# Side-chain swaps in a minibinder for Immunity protein 50

The target was Immunity protein 50 from *Bizionia echini*, possibly a single domain of it. The site lay across a long loop, a strand and the turn that follows it.

Target sequence: MILKGIRNQQIEFQILGYELPENYGPSYESNFLYLNLIIKSEFGNWQTDSCALSTTDVEKIIDWFYNLAQNTIITPQLCFKDKGISFEGIKKNARITNVRIYFHSECTPDNSETGKPYYVDLELNNLQLIEVSENFQTELNPFPSRGFEE

Starting 63-residue minibinder: HKYTQEELIDAFTNALWDMYYEMGDEEVYEKEAEIDGRRYLLVLEKQPGSEEAKAKVEDISAN

A model of the two together, with the target as the first chain:
Amino acid sequence: MILKGIRNQQIEFQILGYELPENYGPSYESNFLYLNLIIKSEFGNWQTDSCALSTTDVEKIIDWFYNLAQNTIITPQLCFKDKGISFEGIKKNARITNVRIYFHSECTPDNSETGKPYYVDLELNNLQLIEVSENFQTELNPFPSRGFEE
Amino acid sequence: HKYTQEELIDAFTNALWDMYYEMGDEEVYEKEAEIDGRRYLLVLEKQPGSEEAKAKVEDISAN
Repeated sequence: MILKGIRNQQIEFQILGYELPENYGPSYESNFLYLNLIIKSEFGNWQTDSCALSTTDVEKIIDWFYNLAQNTIITPQLCFKDKGISFEGIKKNARITNVRIYFHSECTPDNSETGKPYYVDLELNNLQLIEVSENFQTELNPFPSRGFEE
Repeated sequence: HKYTQEELIDAFTNALWDMYYEMGDEEVYEKEAEIDGRRYLLVLEKQPGSEEAKAKVEDISAN
């Protein structure tokens, strides 16, 4: 899927498959996904296949974007322990949300500078927030959770 | 200039987002606001162990 940001910023997000084979059995690690990310940012453009999320992490992203379109649930940040991607609503009113997606560690370019923030900025209305949530669900649909969650 | 409905919703949304960072570890956080002579109660409630806060805005002018 493609998330188009402001000022020609963009993330192409693609789930390539599970990291572990199906015969590994039901385990927490059986839910780890192999990703490909193509990033266009104001800090440069890069591609990485070293960024990782679980099926449960993607489910949280789906819910997070959906909740941003709601006025009754406030969740300004979505962070994952020991993961190189995180999400922040940096400004919001009833119609527009400014979302920042951060890249750290394994999700940064090979020549990344320590302490430098790598991110892309999105500006989304409520319909677009729901569309992003639905697009993440579409990417996840072929890859059901196969084991213990949490 | 009086607030339109849209401007009022935008003001509440911004205030609730600021309140989320102000509340820290509190489970319930409330603030009063006055806009165009009306009084409102803004409420955030977190579930224990959750990053989500449920938001409510109540007109309390007549209470």

All structures and binding outcomes here were computed, not measured.

At the start, the binder's helix ran from the target's R95 past K92 to I74 and P76, while the binder's third strand made backbone hydrogen bonds to the target's T72 and I74. Each step modified the best design so far and was compared with it.

## Step 1: E to P at position 52, K to E at position 54

These swaps decreased predicted affinity, and the starting design stayed. In the binder's third strand, E52 had hydrogen-bonded to the target's N67 and rested against I73 and T75, while K54 grazed T72. The variant had no reliable placement. Proline may have disrupted the strand, though the charge reversal could also have mattered.

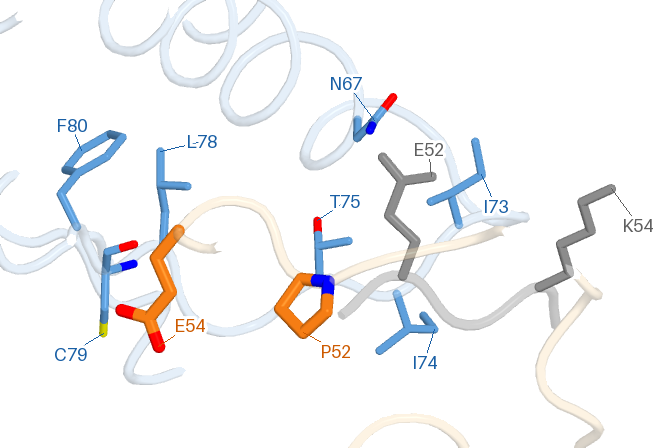
E to P at position 52 and K to E at position 54, overlaid on the earlier pose near target N67, I73 and T75, with old side chains gray, new ones orange and target residues blue. Throughout, dashed lines are the polar contacts of just the one model drawn; the discussion ignores those that don't recur across predictions.

## Step 2: E to N at position 51

Predicted affinity increased, making this the best design so far. The swap removed a negative charge from a binder loop. Both side chains only brushed the target's I74 and T75, so the contacts did not explain the gain.

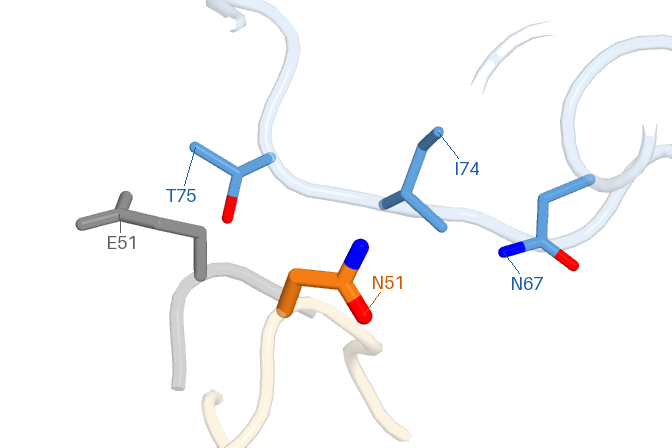
E to N at position 51, near target N67, I74 and T75.

## Step 3: T to I at position 13, S to T at position 50

The predicted effect was negative, and the pair was dropped. The binder's helical T13 had lain against the target's N93 and A94, while loop residue S50 had no lasting contact. With no dependable pose for the variant, neither swap could be singled out.

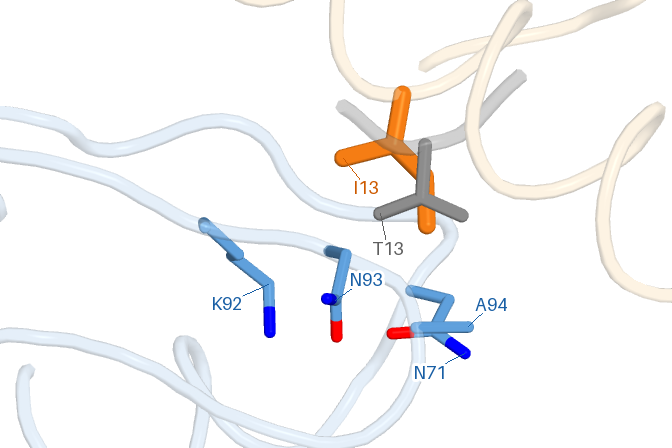
T to I at position 13, near target N71, K92, N93 and A94.

## Step 4: E to D at position 52, A to E at position 53

Predicted affinity fell sharply, and both swaps were discarded. These binder strand residues had lightly touched the target's I73, with E52 also reaching I74. The variant could not be placed reliably. A charged glutamate may have suited these nonpolar neighbors poorly.

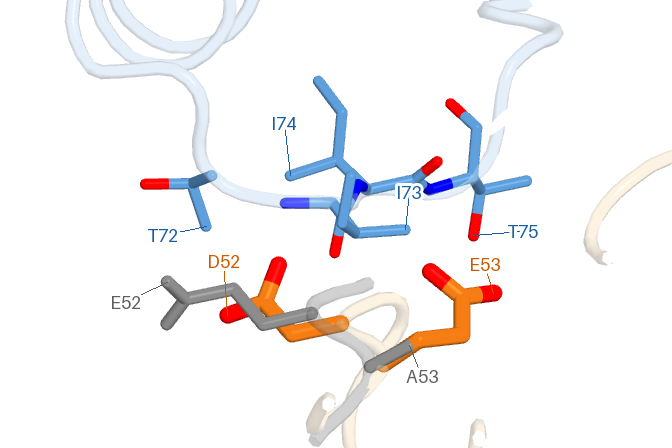
E to D at position 52 and A to E at position 53, overlaid on the earlier pose beside target residues T72 through T75.

## Step 5: T to N at position 13

This swap had a large negative predicted effect and was not kept. The binder's T13 had met the target's N93 and A94, but N13 gave no trustworthy pose. Asparagine is more polar and lacks threonine's methyl group, suggesting that this position needed some nonpolar surface.

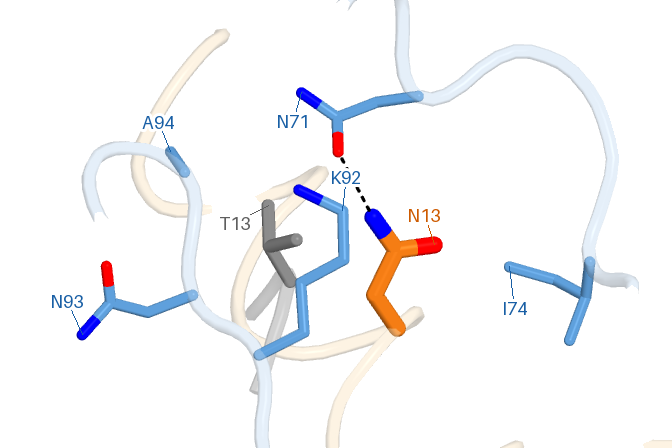
T to N at position 13, near target N71, K92, N93 and A94.

## Step 6: D to T at position 10, T to I at position 13

Together these increased predicted affinity and gave a new best design so far. The binder's T10 gave up aspartate's salt bridge to the target's R95 but kept the contact with N93 and the hydrogen bond to A94's backbone. The binder's I13 settled against the target's N71 and K92 instead of N93 and A94, and binder I9 also reached N71.

Isoleucine plausibly suited the hydrocarbon stretch of the lysine. Yet the same swap had been in the losing pair of step 3, so its value may have depended on the accompanying change.

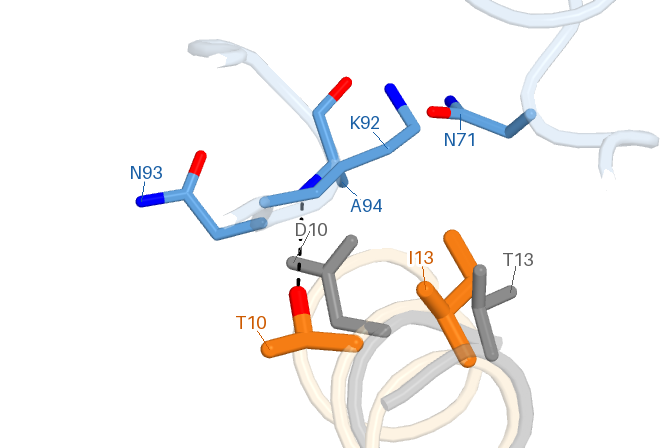
D to T at position 10 and T to I at position 13, with the old binder overlaid on the new pose near target N71, K92, N93 and A94.

## Step 7: Y to F at position 20

Removing this hydroxyl from the binder's helix decreased predicted affinity, so tyrosine stayed. Either ring lay against the target's T75, P76 and Q77. Elsewhere, the binder's A53 lost its backbone hydrogen bond to target T75, hinting at an indirect cost.

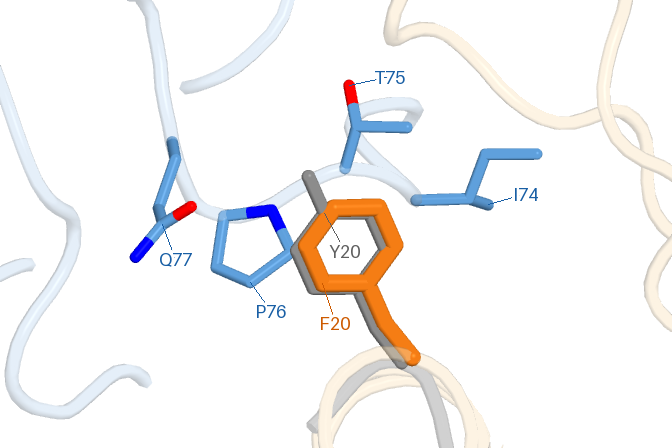
Y to F at position 20, beside target T75, P76 and Q77.

## Step 8: W to Y at position 17, Y to F at position 21

The predicted effect of these helix swaps was negative, and neither was retained. The binder's W17 had spanned the target's L68, I73, P76, G89, K91 and K92. In a shifted pose, the smaller Y17 met I74, I90 and K91, hydrogen-bonding to K91's backbone. The binder's F21 kept target P76 but lost Q77 and, lacking a hydroxyl, the hydrogen bond to E88. Either change could have been costly.

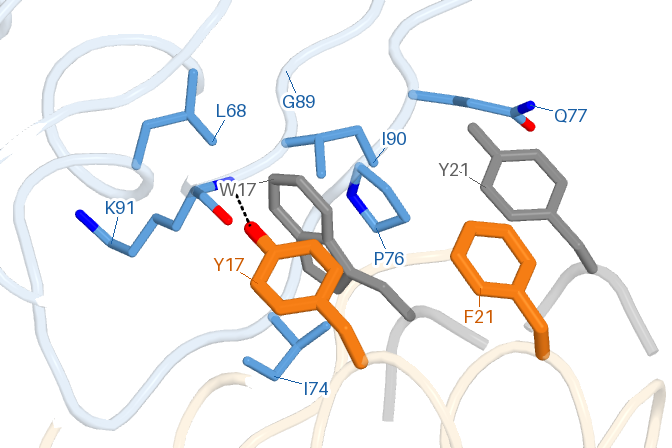
W to Y at position 17 and Y to F at position 21, near target L68, I74, P76, Q77 and K91.

## Step 9: A to S at position 53, A to L at position 55

Predicted affinity decreased, so both strand alanines remained. The binder's A53 had made a backbone hydrogen bond to the target's T75, whereas S53 only skimmed I73 and T75. Binder L55 leaned on target I73 rather than I74, and binder W17 lost I73. New hydrogen bonds elsewhere apparently did not compensate.

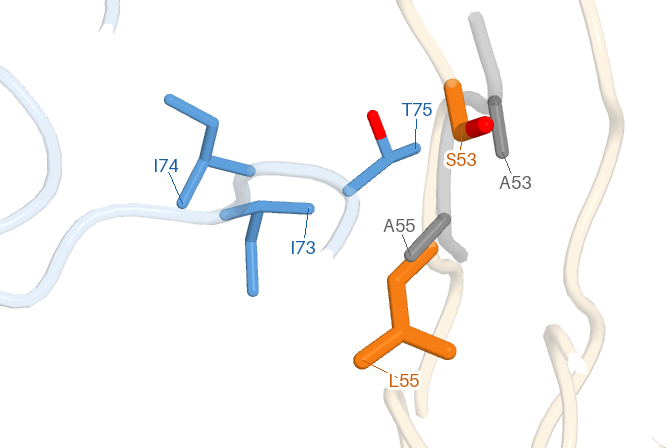
A to S at position 53 and A to L at position 55, beside target I73, I74 and T75.

## Step 10: N to S at position 51, E to D at position 52

A steep decrease in predicted affinity ruled out this pair. Both binder positions stayed in light contact with the target's T75, while position 51 traded C79 for Q77 and binder W17 lost target I73. These modest changes did not explain so large a drop.

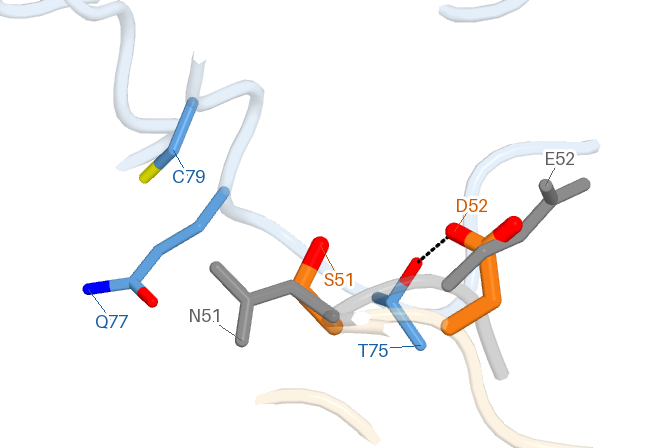
N to S at position 51 and E to D at position 52, near target T75, Q77 and C79.

## Step 11: N to P at position 14, Y to H at position 21

Predicted affinity was essentially unchanged, and the best design so far stood. The binder's N14 had grazed the target's K92, whereas P14 pressed against N93. Binder H21 lost tyrosine's hold on target P76, Q77 and E88. The pose shifted, breaking the salt bridge from binder E6 to target R95, but new contacts, including binder Y20 against target I74, may have offset the losses.

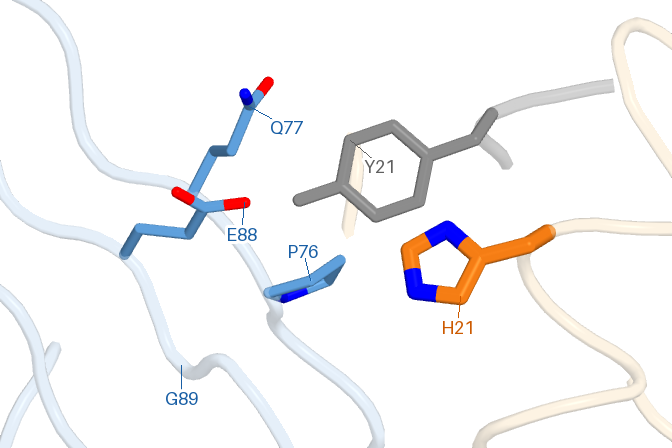
Y to H at position 21, near target P76, Q77 and E88.

## Step 12: E to Q at position 52

Neutralizing this strand residue had a negative predicted effect, so the swap was set aside. Either side chain made only glancing contact with the target's T75. As in step 7, the binder's A53 lost its backbone hydrogen bond to T75, a possible source of the decrease.

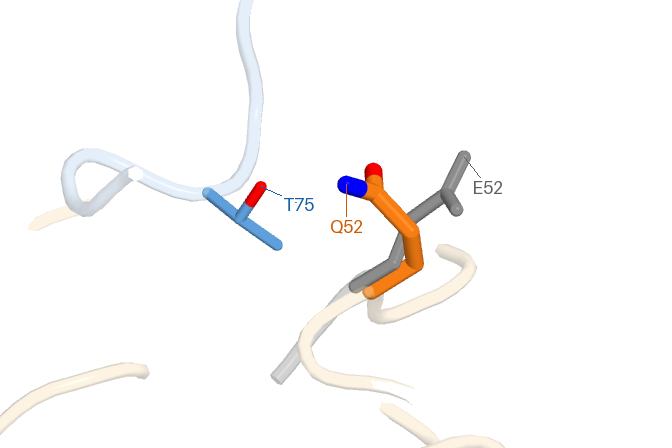
E to Q at position 52, beside target T75.

## Step 13: Y to Q at position 20, Y to T at position 21, A to V at position 53

Predicted affinity dropped greatly, and all three were rejected. The binder's tyrosines had covered the target's P76 and Q77, with Y21 bonding to E88, while binder A53 bonded to T75. No credible pose emerged. Losing both rings probably removed useful nonpolar surface, although the valine may have contributed.

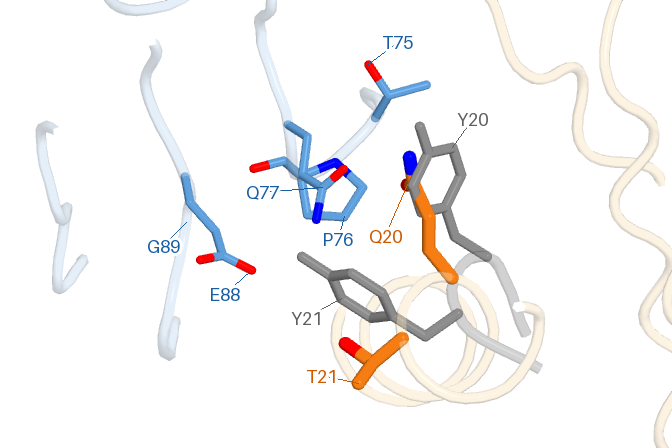
Y to Q at position 20 and Y to T at position 21, near target T75, P76, Q77 and E88.

## Step 14: E to Q at position 6, T to V at position 10, L to M at position 44

This combination decreased predicted affinity and went no further. The binder's Q6 lost glutamate's salt bridge to the target's R95 and merely brushed N71 and N126. Binder V10 touched target K92 and N93 but, without a hydroxyl, no longer bonded to A94's backbone. In the binder's second strand, position 44 grazed target I74 either way. The lost polar anchors were the likeliest cause.

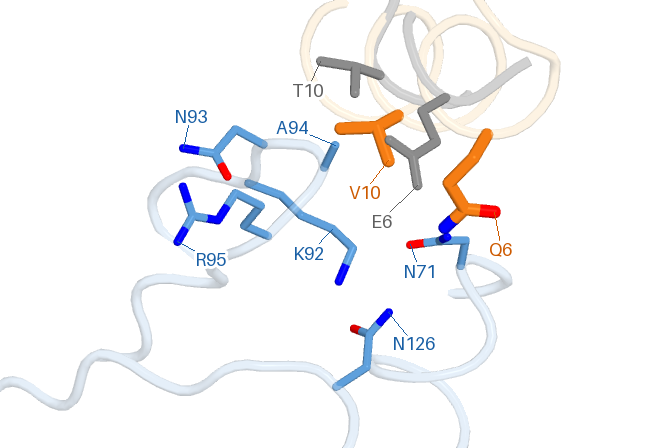
E to Q at position 6 and T to V at position 10, near target N93, A94, R95 and N126.

## Step 15: L to F at position 16, Y to F at position 20, E to Q at position 52

The predicted effect was positive, and this became the best design so far. The binder's L16 had made no lasting contact, but the larger F16 reached the target's I73, as did binder I13. Binder positions 20 and 52 kept their partners. Binder W17 and N51 gained hydrogen bonds to the target backbone at I74 and C79, respectively, although W17 lost I73, binder A55 lost I74, and binder A53 lost its bond to T75.

The swaps at 20 and 52 had each decreased predicted affinity alone. That pointed to F16's nonpolar contact as the likely benefit, but it was never tested separately.

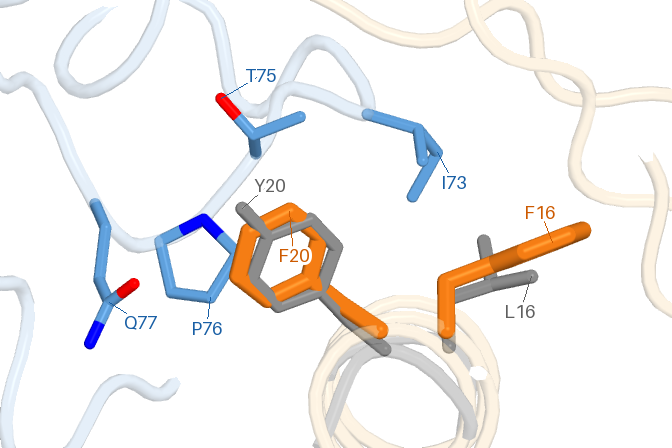
L to F at position 16 and Y to F at position 20, near target I73, T75, P76 and Q77.

## Step 16: E to Y at position 6, I to L at position 9

These helix swaps greatly decreased predicted affinity and were abandoned. The binder's Y6 met the target's N71 and A94 and hydrogen-bonded to N126, but the salt bridge to R95 was gone. Binder I9 had nestled against target N71 and A94, whereas L9 only skimmed N71. Binder T10 also lost its bond to A94, suggesting that this end of the helix had slipped.

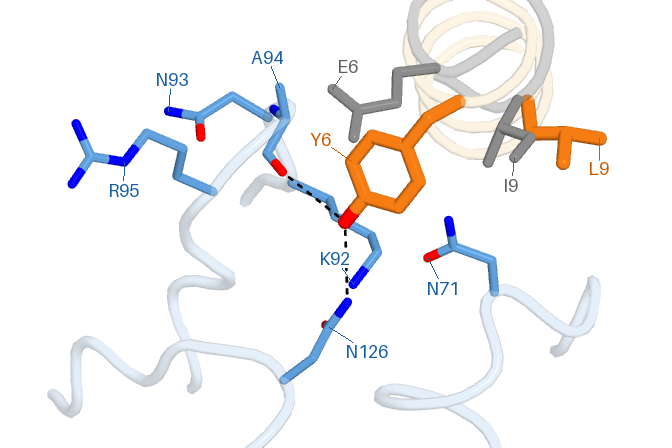
E to Y at position 6 and I to L at position 9, near target N71, A94, R95 and N126.

## Step 17: E to R at position 6

The predicted effect was strongly negative, so glutamate stayed. The binder's E6 had paired with the target's R95, while R6 only grazed A94. Binder I9 lost target N71 and A94, and binder T10 lost its hydrogen bond to A94. Replacing an attraction with two like charges probably unseated the helix end.

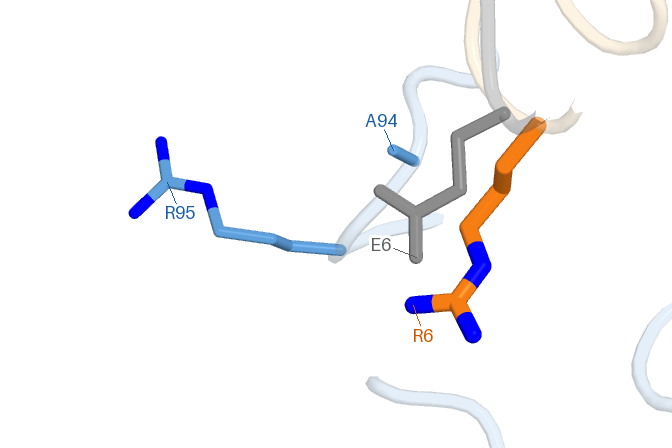
E to R at position 6, near target A94 and R95.

## What the predictions favor

The best design overall came from step 15 and carried the swaps from steps 2, 6 and 15. Its predicted affinity was far higher than at the start, and its interface was modelled with confidence.

Final sequence: HKYTQEELITAFINAFWDMFYEMGDEEVYEKEAEIDGRRYLLVLEKQPGSNQAKAKVEDISAN

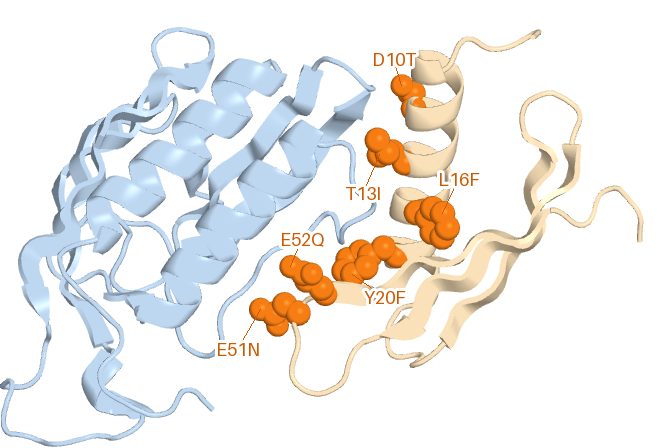
The whole final complex, with the target pale blue, the binder pale orange and side chains that differ from the start as orange spheres.

The predictions favored a mostly nonpolar helix face with polar anchors. At one end, the binder's acidic E6 faced the target's R95, and binder T10 offered a hydrogen bond to A94's backbone. In the middle, binder I9 and I13 supplied branched nonpolar side chains beside target N71, and binder F16 covered target I73. Further along, the binder's broad W17 bridged the target's loop and strand, while rings at binder positions 20 and 21 covered target P76 and Q77. Outside the helix, the binder's neutral N51 bonded to target T75 and C79, and alanines at 53 and 55 fared better than the combinations that replaced them.

The predictions disfavored arginine at binder position 6, asparagine at 13, and combinations that shrank W17, removed the rings at both 20 and 21, or put proline or aspartate at 52. Much of this evidence came from grouped swaps, and a side chain that lost in one setting could still belong to the preferred design in another.